The site on this PABC domain-containing protein from Adineta steineri poses a problem of mixed chemistry. Its largely helical surface sets phenylalanines and other nonpolar side chains beside glycines, which leave backbone exposed, and among acidic and basic groups. A binder has to cover the nonpolar surface while leaving each polar group either a partner or access to water.

The target sequence, which may be one domain of the protein, is: MDLTDQIVVAGQEPLTAAALANVTPREQKQMLGERLFPLIQRMQPDLAGTITGMLVDFHNNTELLHMLESRESLKAKVEEAFSVFQARRAK

The starting design is a 77-residue minibinder: SEEERVREYVEEIRPDLKREARKLKDGRDSWRFQYKMIRKIMKALGLKEEEAKEVAYLLLHDIVKEVKAEMAAEAEN

Predicted complex (target, then binder):
């Protein structure tokens, strides 16, 4: 169990709901953000840290898991967050 | 407003934020730092509004970018 859980969490494989159920809510967000970050970085190199934090902060775990499963969903959310950031920077 | 309170507080703790930001190694550390600091900022101010968090994320991004630029300039001298 322990080695299997670590392999799933540490590898490039998608996170599962079962793996998330074994940790606290704060750890769940951390695990999701760690998996999302490299994907977001490919889309927005300069804002990857900020966008990752915003997405993890503003979405529930079900939505975040969907983003990990669907690049179209992730891309849409990254673009939405980028637009929010640009709107605030223009102030 | 909550946005103004966030700006004032971030400016108050700016030296601490910059000191911590200098320890960041890469963008992966940056997202962890920002997420952690947002929780502390919102809790310290008792704020929950999404717009206040957006301002906080913007401010932290700018601080990290500023620190990295300062460190790069120092390395060239």
């Amino acid at each position: 169990m322990d080695l299997t859980d670590q392999i799933v969490v540490a590898g490039q494989e998608p996170l599962t709901a079962a793996a998330l159920a074994n940790v606290t809510p704060r750890e769940q967000k951390q695990m999701l953000g760690e998996r999302l970050f490299p994907l977001i970085q490919r889309m927005q190199p300069d804002l990857a840290g900020t966008i990752t934090g915003m997405l993890v902060d503003f979405h529930n775990n079900t939505e975040l898991l969907h983003m990990l499963e669907s690049r179209e969903s992730l891309k849409a959310k990254v673009e939405e967050a980028f637009s929010v950031f640009q709107a605030r920077r223009a102030k | 407003s909550e946005e103004e309170r966030v700006r004032e507080y971030v400016e108050e703790i700016r030296p601490d934020l910059k000191r911590e930001a200098r320890k960041l190694k890469d963008g992966r550390d940056s997202w962890r730092f920002q997420y952690k600091m947002i929780r502390k900022i919102m809790k310290a101010l008792g704020l929950k509004e999404e717009e206040a968090k957006e301002v906080a994320y913007l401010l932290l991004h700018d601080i990290v970018k500023e620190v990295k630029a300062e460190m790069a300039a120092e390395a060239e001298n």

The binder meets the target mainly through its second and third helices. All structures here are predicted, and each effect on binding is computed from the modelled interface, with nothing measured. Each variant is compared with the parent sequence, meaning the best design up to that point.

## Variant 1: K53R

K53R, in binder helix 3, is predicted to leave binding about the same. The lysine forms a salt bridge with target D57 and lies against target F58. Arginine does both and also rests against D57. Either long, positive side chain seems adequate here, and the parent sequence keeps its lysine.

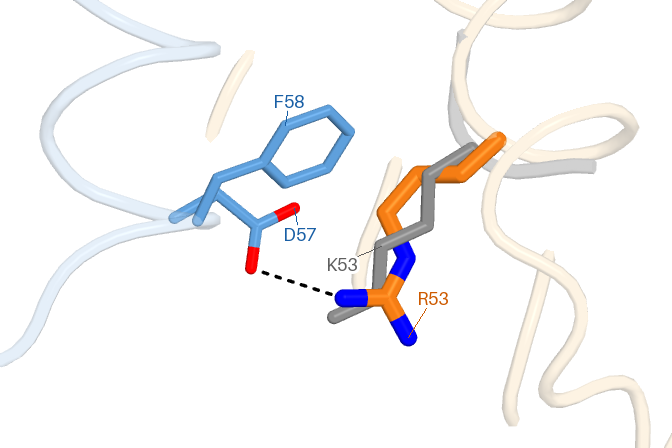
K53R beside target D57 and F58, with the old side chain in gray, the new one in orange and target residues in blue. Here and below, any dashes link polar atoms that lie close in one sampled model; only those that persist from model to model count as bonds in the text.

## Variant 2: E54Q

The predicted stability of the complex hardly changes with E54Q. This helix 3 glutamate touches target F58, V84 and R88 and forms a salt bridge with R88. Glutamine keeps those neighbours and hydrogen-bonds to R88 instead, while binder R28 gains packing against target E34. The charge appears dispensable when a side chain of similar shape supplies a polar partner. E54 is retained.

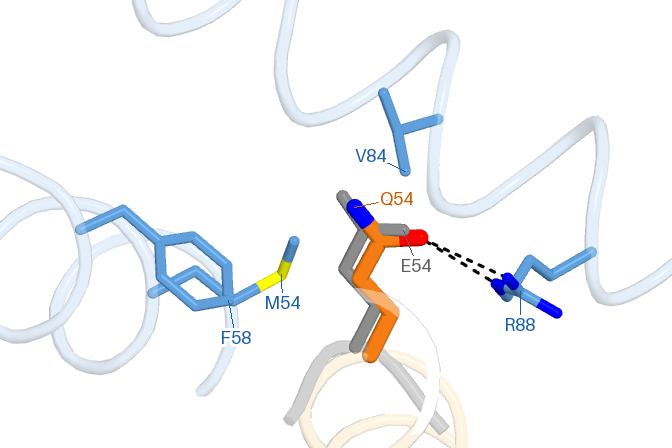
E54Q among target M54, F58, V84 and R88.

## Variant 3: W31K

W31K, in helix 2, is predicted to destabilize the complex severely. The tryptophan spreads across target Q30, G33, E34, F37, G49 and T52 and hydrogen-bonds to E34. Glycines let a flat ring approach a helix closely, which probably makes this patch a good seat for an indole. Lysine could in principle pair with E34, but it offers no comparable surface. The variant cannot be placed reliably on the target, and W31 stays.

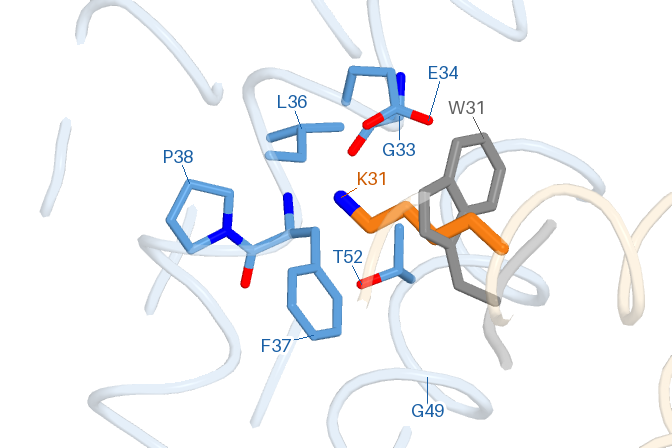
The W31K variant laid onto the parent's pose, near target residues including G33, E34, F37, G49 and T52.

## Variant 4: Q34L

Q34L is predicted to impair binding greatly. Binder Q34, about one turn along helix 2 from W31, sits against target T50 and hydrogen-bonds to it. Leucine cannot make that bond and branches closer to the backbone, so it may leave the threonine without a partner or simply fit badly. The variant's binding mode is too uncertain to separate these explanations, and the mutation is dropped.

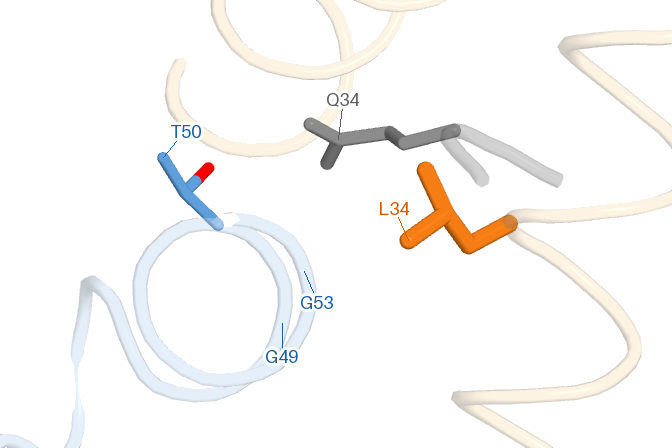
Q34L with target G49, T50 and G53.

## Variant 5: Y35W

With Y35W, predicted binding is essentially unchanged. The helix 2 tyrosine rests on target V56 and D57. Tryptophan keeps both and extends to target R26 and K29, and binder R32 gains packing against target E34. The wider footprint brings no clear benefit, a reminder that added contacts need not add stability. The parent sequence keeps Y35.

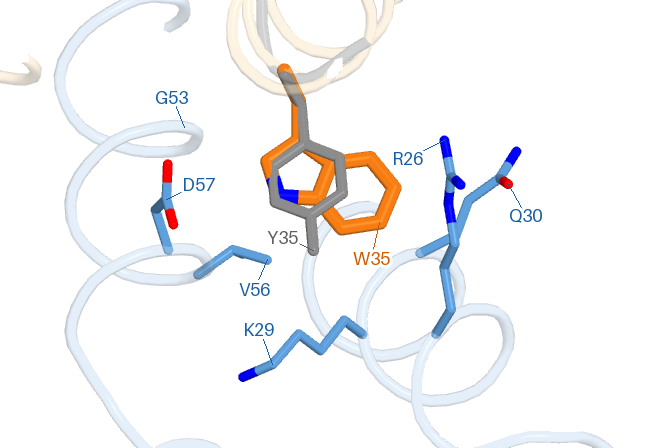
Y35W and nearby target residues, including R26, K29, V56 and D57.

## Variant 6: W31E

A large loss of stability is predicted for the complex with W31E. Glutamate gives up the ring that covers the target patch around G33, F37 and G49, and in the parent's arrangement it would bring a negative charge near target E34. No dependable pose emerges. Since lysine also fares badly, the lost ring is a likelier common cause than the sign of the charge. The mutation is not kept.

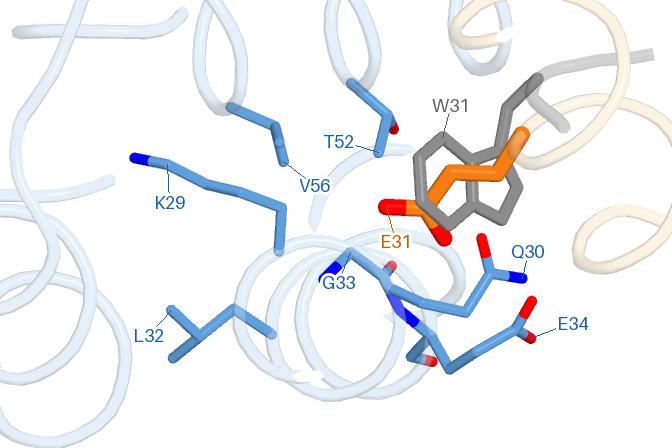
The W31E variant superimposed on the parent's pose, with target residues including Q30, G33, E34 and T52.

## Variant 7: R39Q

R39Q, in helix 2, is predicted to improve binding. The arginine's salt bridge with target D57 becomes a hydrogen bond from glutamine, and binder Y57 gains contact with target F58. Target D57 already has a positive partner in binder K53, so a neutral amide may satisfy it with less crowding of like charges and a smaller cost in shedding water. The added aromatic contact may also contribute. R39Q is carried forward into the parent sequence.

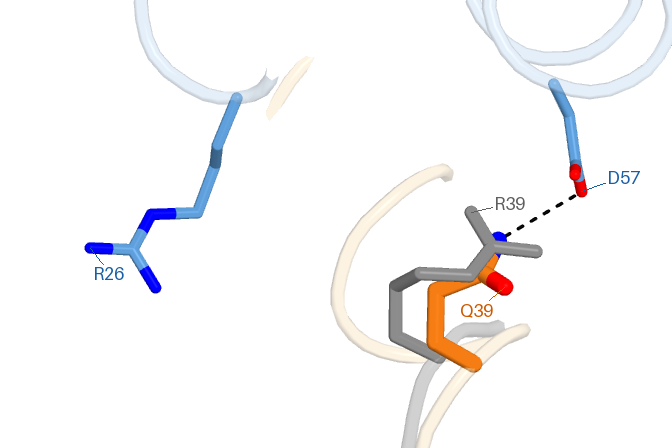
R39Q with target R26 and D57.

## Variant 8: W31N

On the new parent sequence, W31N is predicted to impair binding severely. The tryptophan here covers the same patch as before, along with target V56, and still hydrogen-bonds to target E34. Asparagine can donate a hydrogen bond but is much too small to span that surface, and the modelling finds no trustworthy placement. A neutral replacement thus suffers too, which again points to the missing ring. W31 remains.

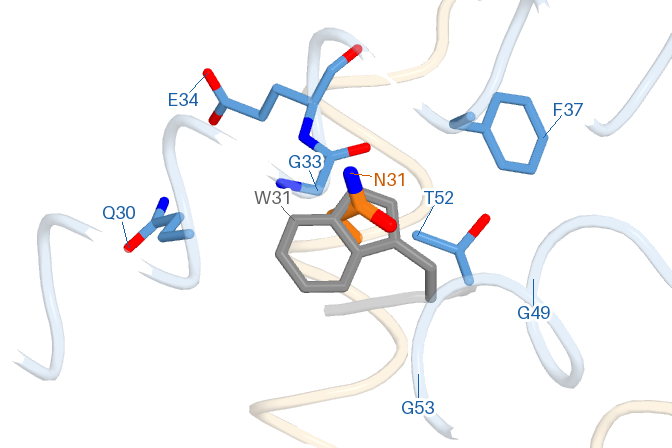
W31N amid target residues including Q30, G33, E34, F37 and T52.

## Variant 9: Q34L with Q39 present

Q34L, now made alongside the inherited R39Q, is predicted to destabilize the complex greatly. The glutamine that touches and hydrogen-bonds to target T50 is removed, and once more the binder's position becomes uncertain. The same result in both backgrounds suggests that the change at position 39 cannot make up for this loss. The parent sequence keeps Q34.

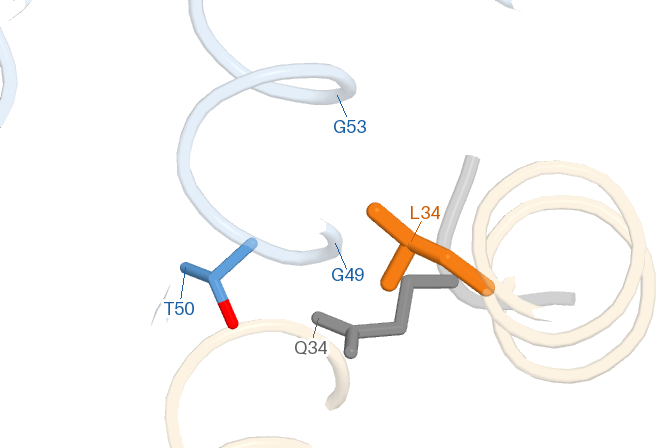
Q34L shown near target G49, T50 and G53.

## Variant 10: Q39K

Q39K is predicted to impair binding. Where glutamine hydrogen-bonds to target D57, lysine only grazes it, and new packing between binder R28 and target E34 does not compensate. Glutamine has now outperformed both arginine and lysine, so a well-placed neutral hydrogen bond seems to be worth more here than an opposite charge near the aspartate. Q39 stays.

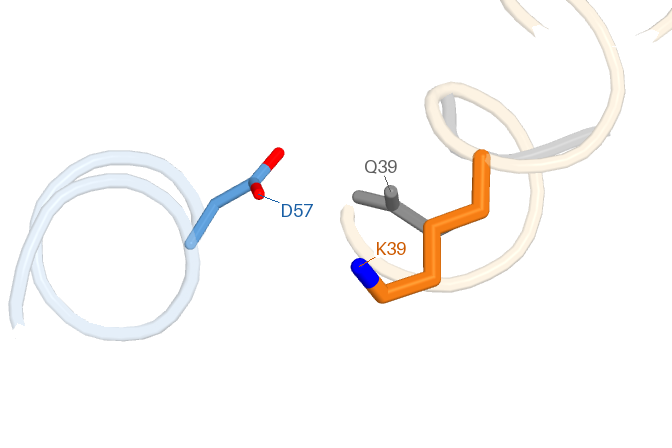
Q39K next to target D57.

## Variant 11: I38H

The complex is predicted to be destabilized by I38H, in helix 2. Isoleucine makes only marginal contact with target D57, whereas histidine hydrogen-bonds to it. Elsewhere, however, binder W31 loses its hydrogen bond to target E34, binder E50 its contact with target F58, and binder K53 its packing against D57. Accommodating another polar group at this well-attended aspartate may shift the interface at a cost greater than the new bond repays. The mutation is discarded.

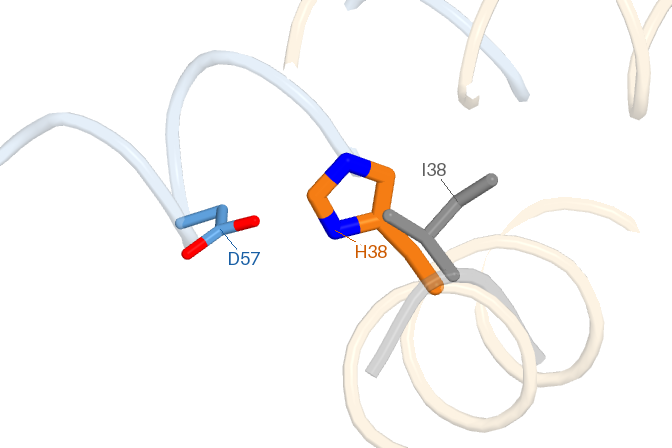
I38H alongside target D57.

## Variant 12: R28F

R28F has little predicted effect on binding. In the current parent sequence, this helix 2 arginine leans on target F37. Phenylalanine might be expected to pair with that ring, yet it makes no consistent contact with the target, and the hydrogen bond from binder W31 to target E34 also disappears. Neither lost interaction seems essential. R28 is retained.

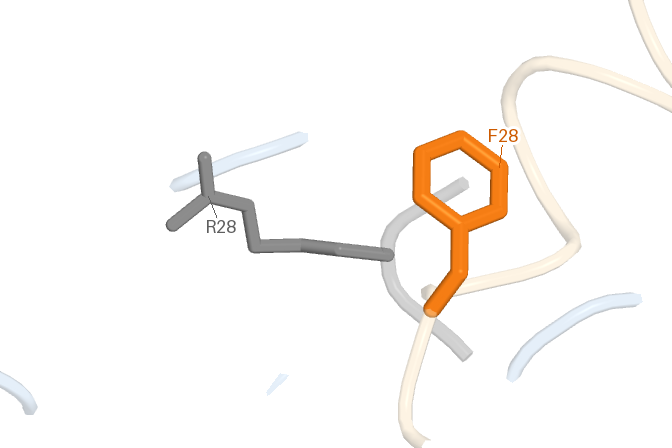
R28F with the old binder laid onto the new pose and no target residue close enough to be drawn.

## Variant 13: W31R

W31R is predicted to destabilize the complex by a wide margin. Arginine has a flat end group and can donate hydrogen bonds, but its flexible, charged side chain apparently cannot replace the indole over target G33, F37, G49 and their neighbours. As with the other substitutions here, no reliable bound arrangement is found. The tryptophan is kept.

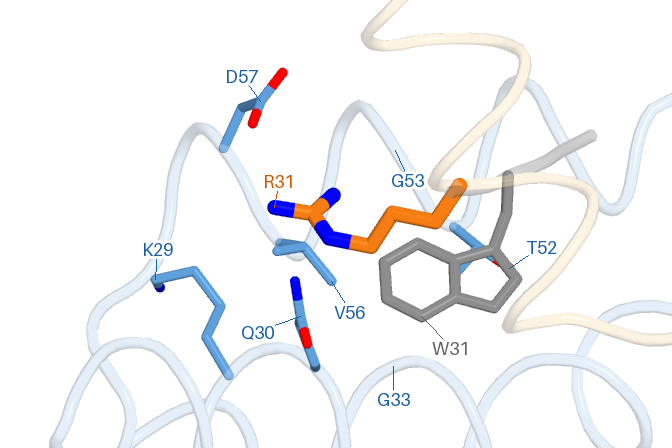
W31R with target residues including K29, Q30, G33, T52 and V56.

## Variant 14: Y35R

Predicted binding holds roughly level with Y35R. Tyrosine contacts target V56 and D57, while arginine lies along target G53 and V56 and forms a salt bridge with D57. In exchange, binder Q39 loses its hydrogen bond to D57, binder K53 its packing there, and binder W31 its hydrogen bond to target E34. The gains and losses appear to cancel, as though the side chains around D57 compete for it. Y35 stays.

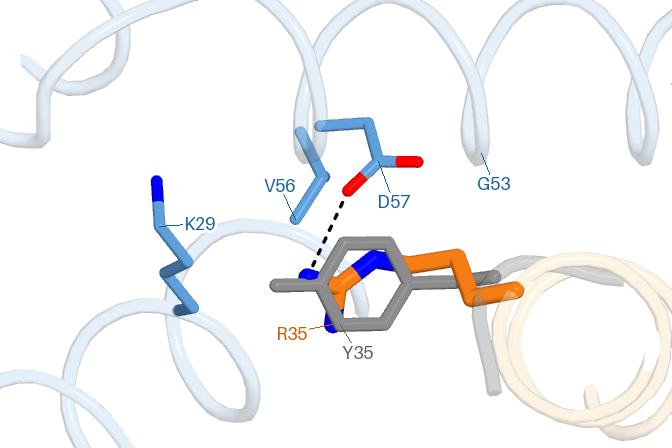
Y35R among target K29, G53, V56 and D57.

## Variant 15: E50Q

E50Q, in helix 3, is predicted to stabilize the complex. Both glutamate and glutamine lie against target F58, so the contacts alone do not explain the gain. One possibility is that a neutral amide is easier than a carboxylate to shield from water beside an aromatic ring. E50Q joins R39Q in the parent sequence.

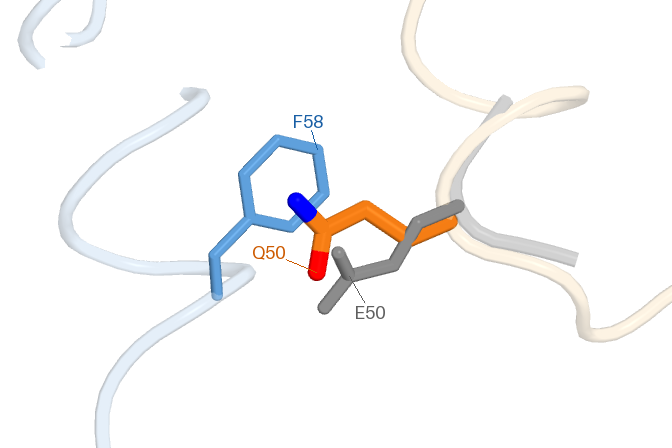
E50Q beside target F58.

## Variant 16: D62E

D62E is predicted neither to improve nor to impair binding appreciably. Both acids reach from helix 3 to form a salt bridge with target R89, whose flexible side chain can probably accommodate the extra methylene. Binder W31 loses its hydrogen bond to target E34, again without evident cost. The parent sequence keeps D62.

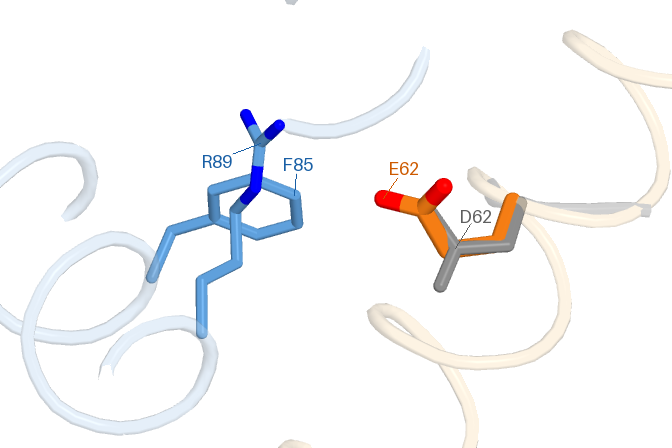
D62E with target F85 and R89.

## The best design

The best design of the series is R39Q+E50Q. It has a confidently modelled interface and is predicted to bind far better than the starting design.

Its sequence is: SEEERVREYVEEIRPDLKREARKLKDGRDSWRFQYKMIQKIMKALGLKEQEAKEVAYLLLHDIVKEVKAEMAAEAEN

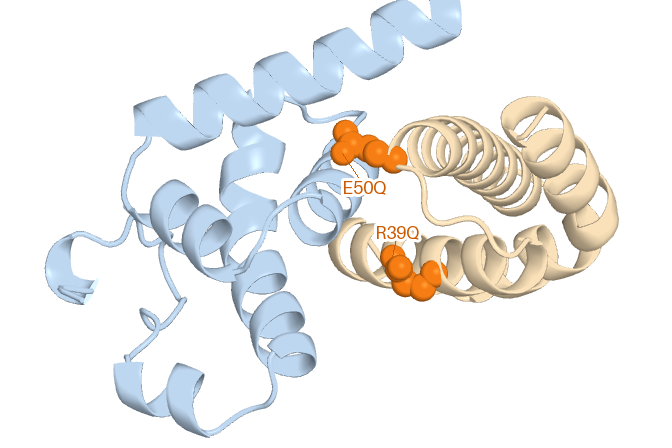
The whole final complex, with the target in pale blue, the binder in pale orange and the side chains changed by R39Q+E50Q as orange spheres.

## What this target wants from a binder

The predictions favor, above all, tryptophan at binder position 31 and glutamine at 34. The tryptophan covers the patch around target G33, F37 and G49, and its broad ring seems to matter more than its hydrogen bond, which several variants lose with no net penalty. The glutamine gives target T50 a polar partner. Charged or small polar residues at 31 and leucine at 34 are the clearest things to avoid, although other aromatics at 31 are untested.

Around target D57 and F58, the predictions favor neutral glutamines at binder positions 39 and 50, with lysine or arginine at 53 supplying a salt bridge. Adding further partners for D57 does not pay: arginine at 35 changes little, and histidine at 38 is predicted to impair binding.

Helix 3 completes the modelled interface, with binder Y57 lying across target G53, M54 and F58, binder L58 against target F85 and R88, and binder H61 against target L47 and T50. These binder residues are never mutated, so their importance is inferred from contacts alone. There is latitude elsewhere in the binder, where the predictions accept arginine or phenylalanine at 28, tyrosine, tryptophan or arginine at 35, glutamate or glutamine at 54, and either acid at 62.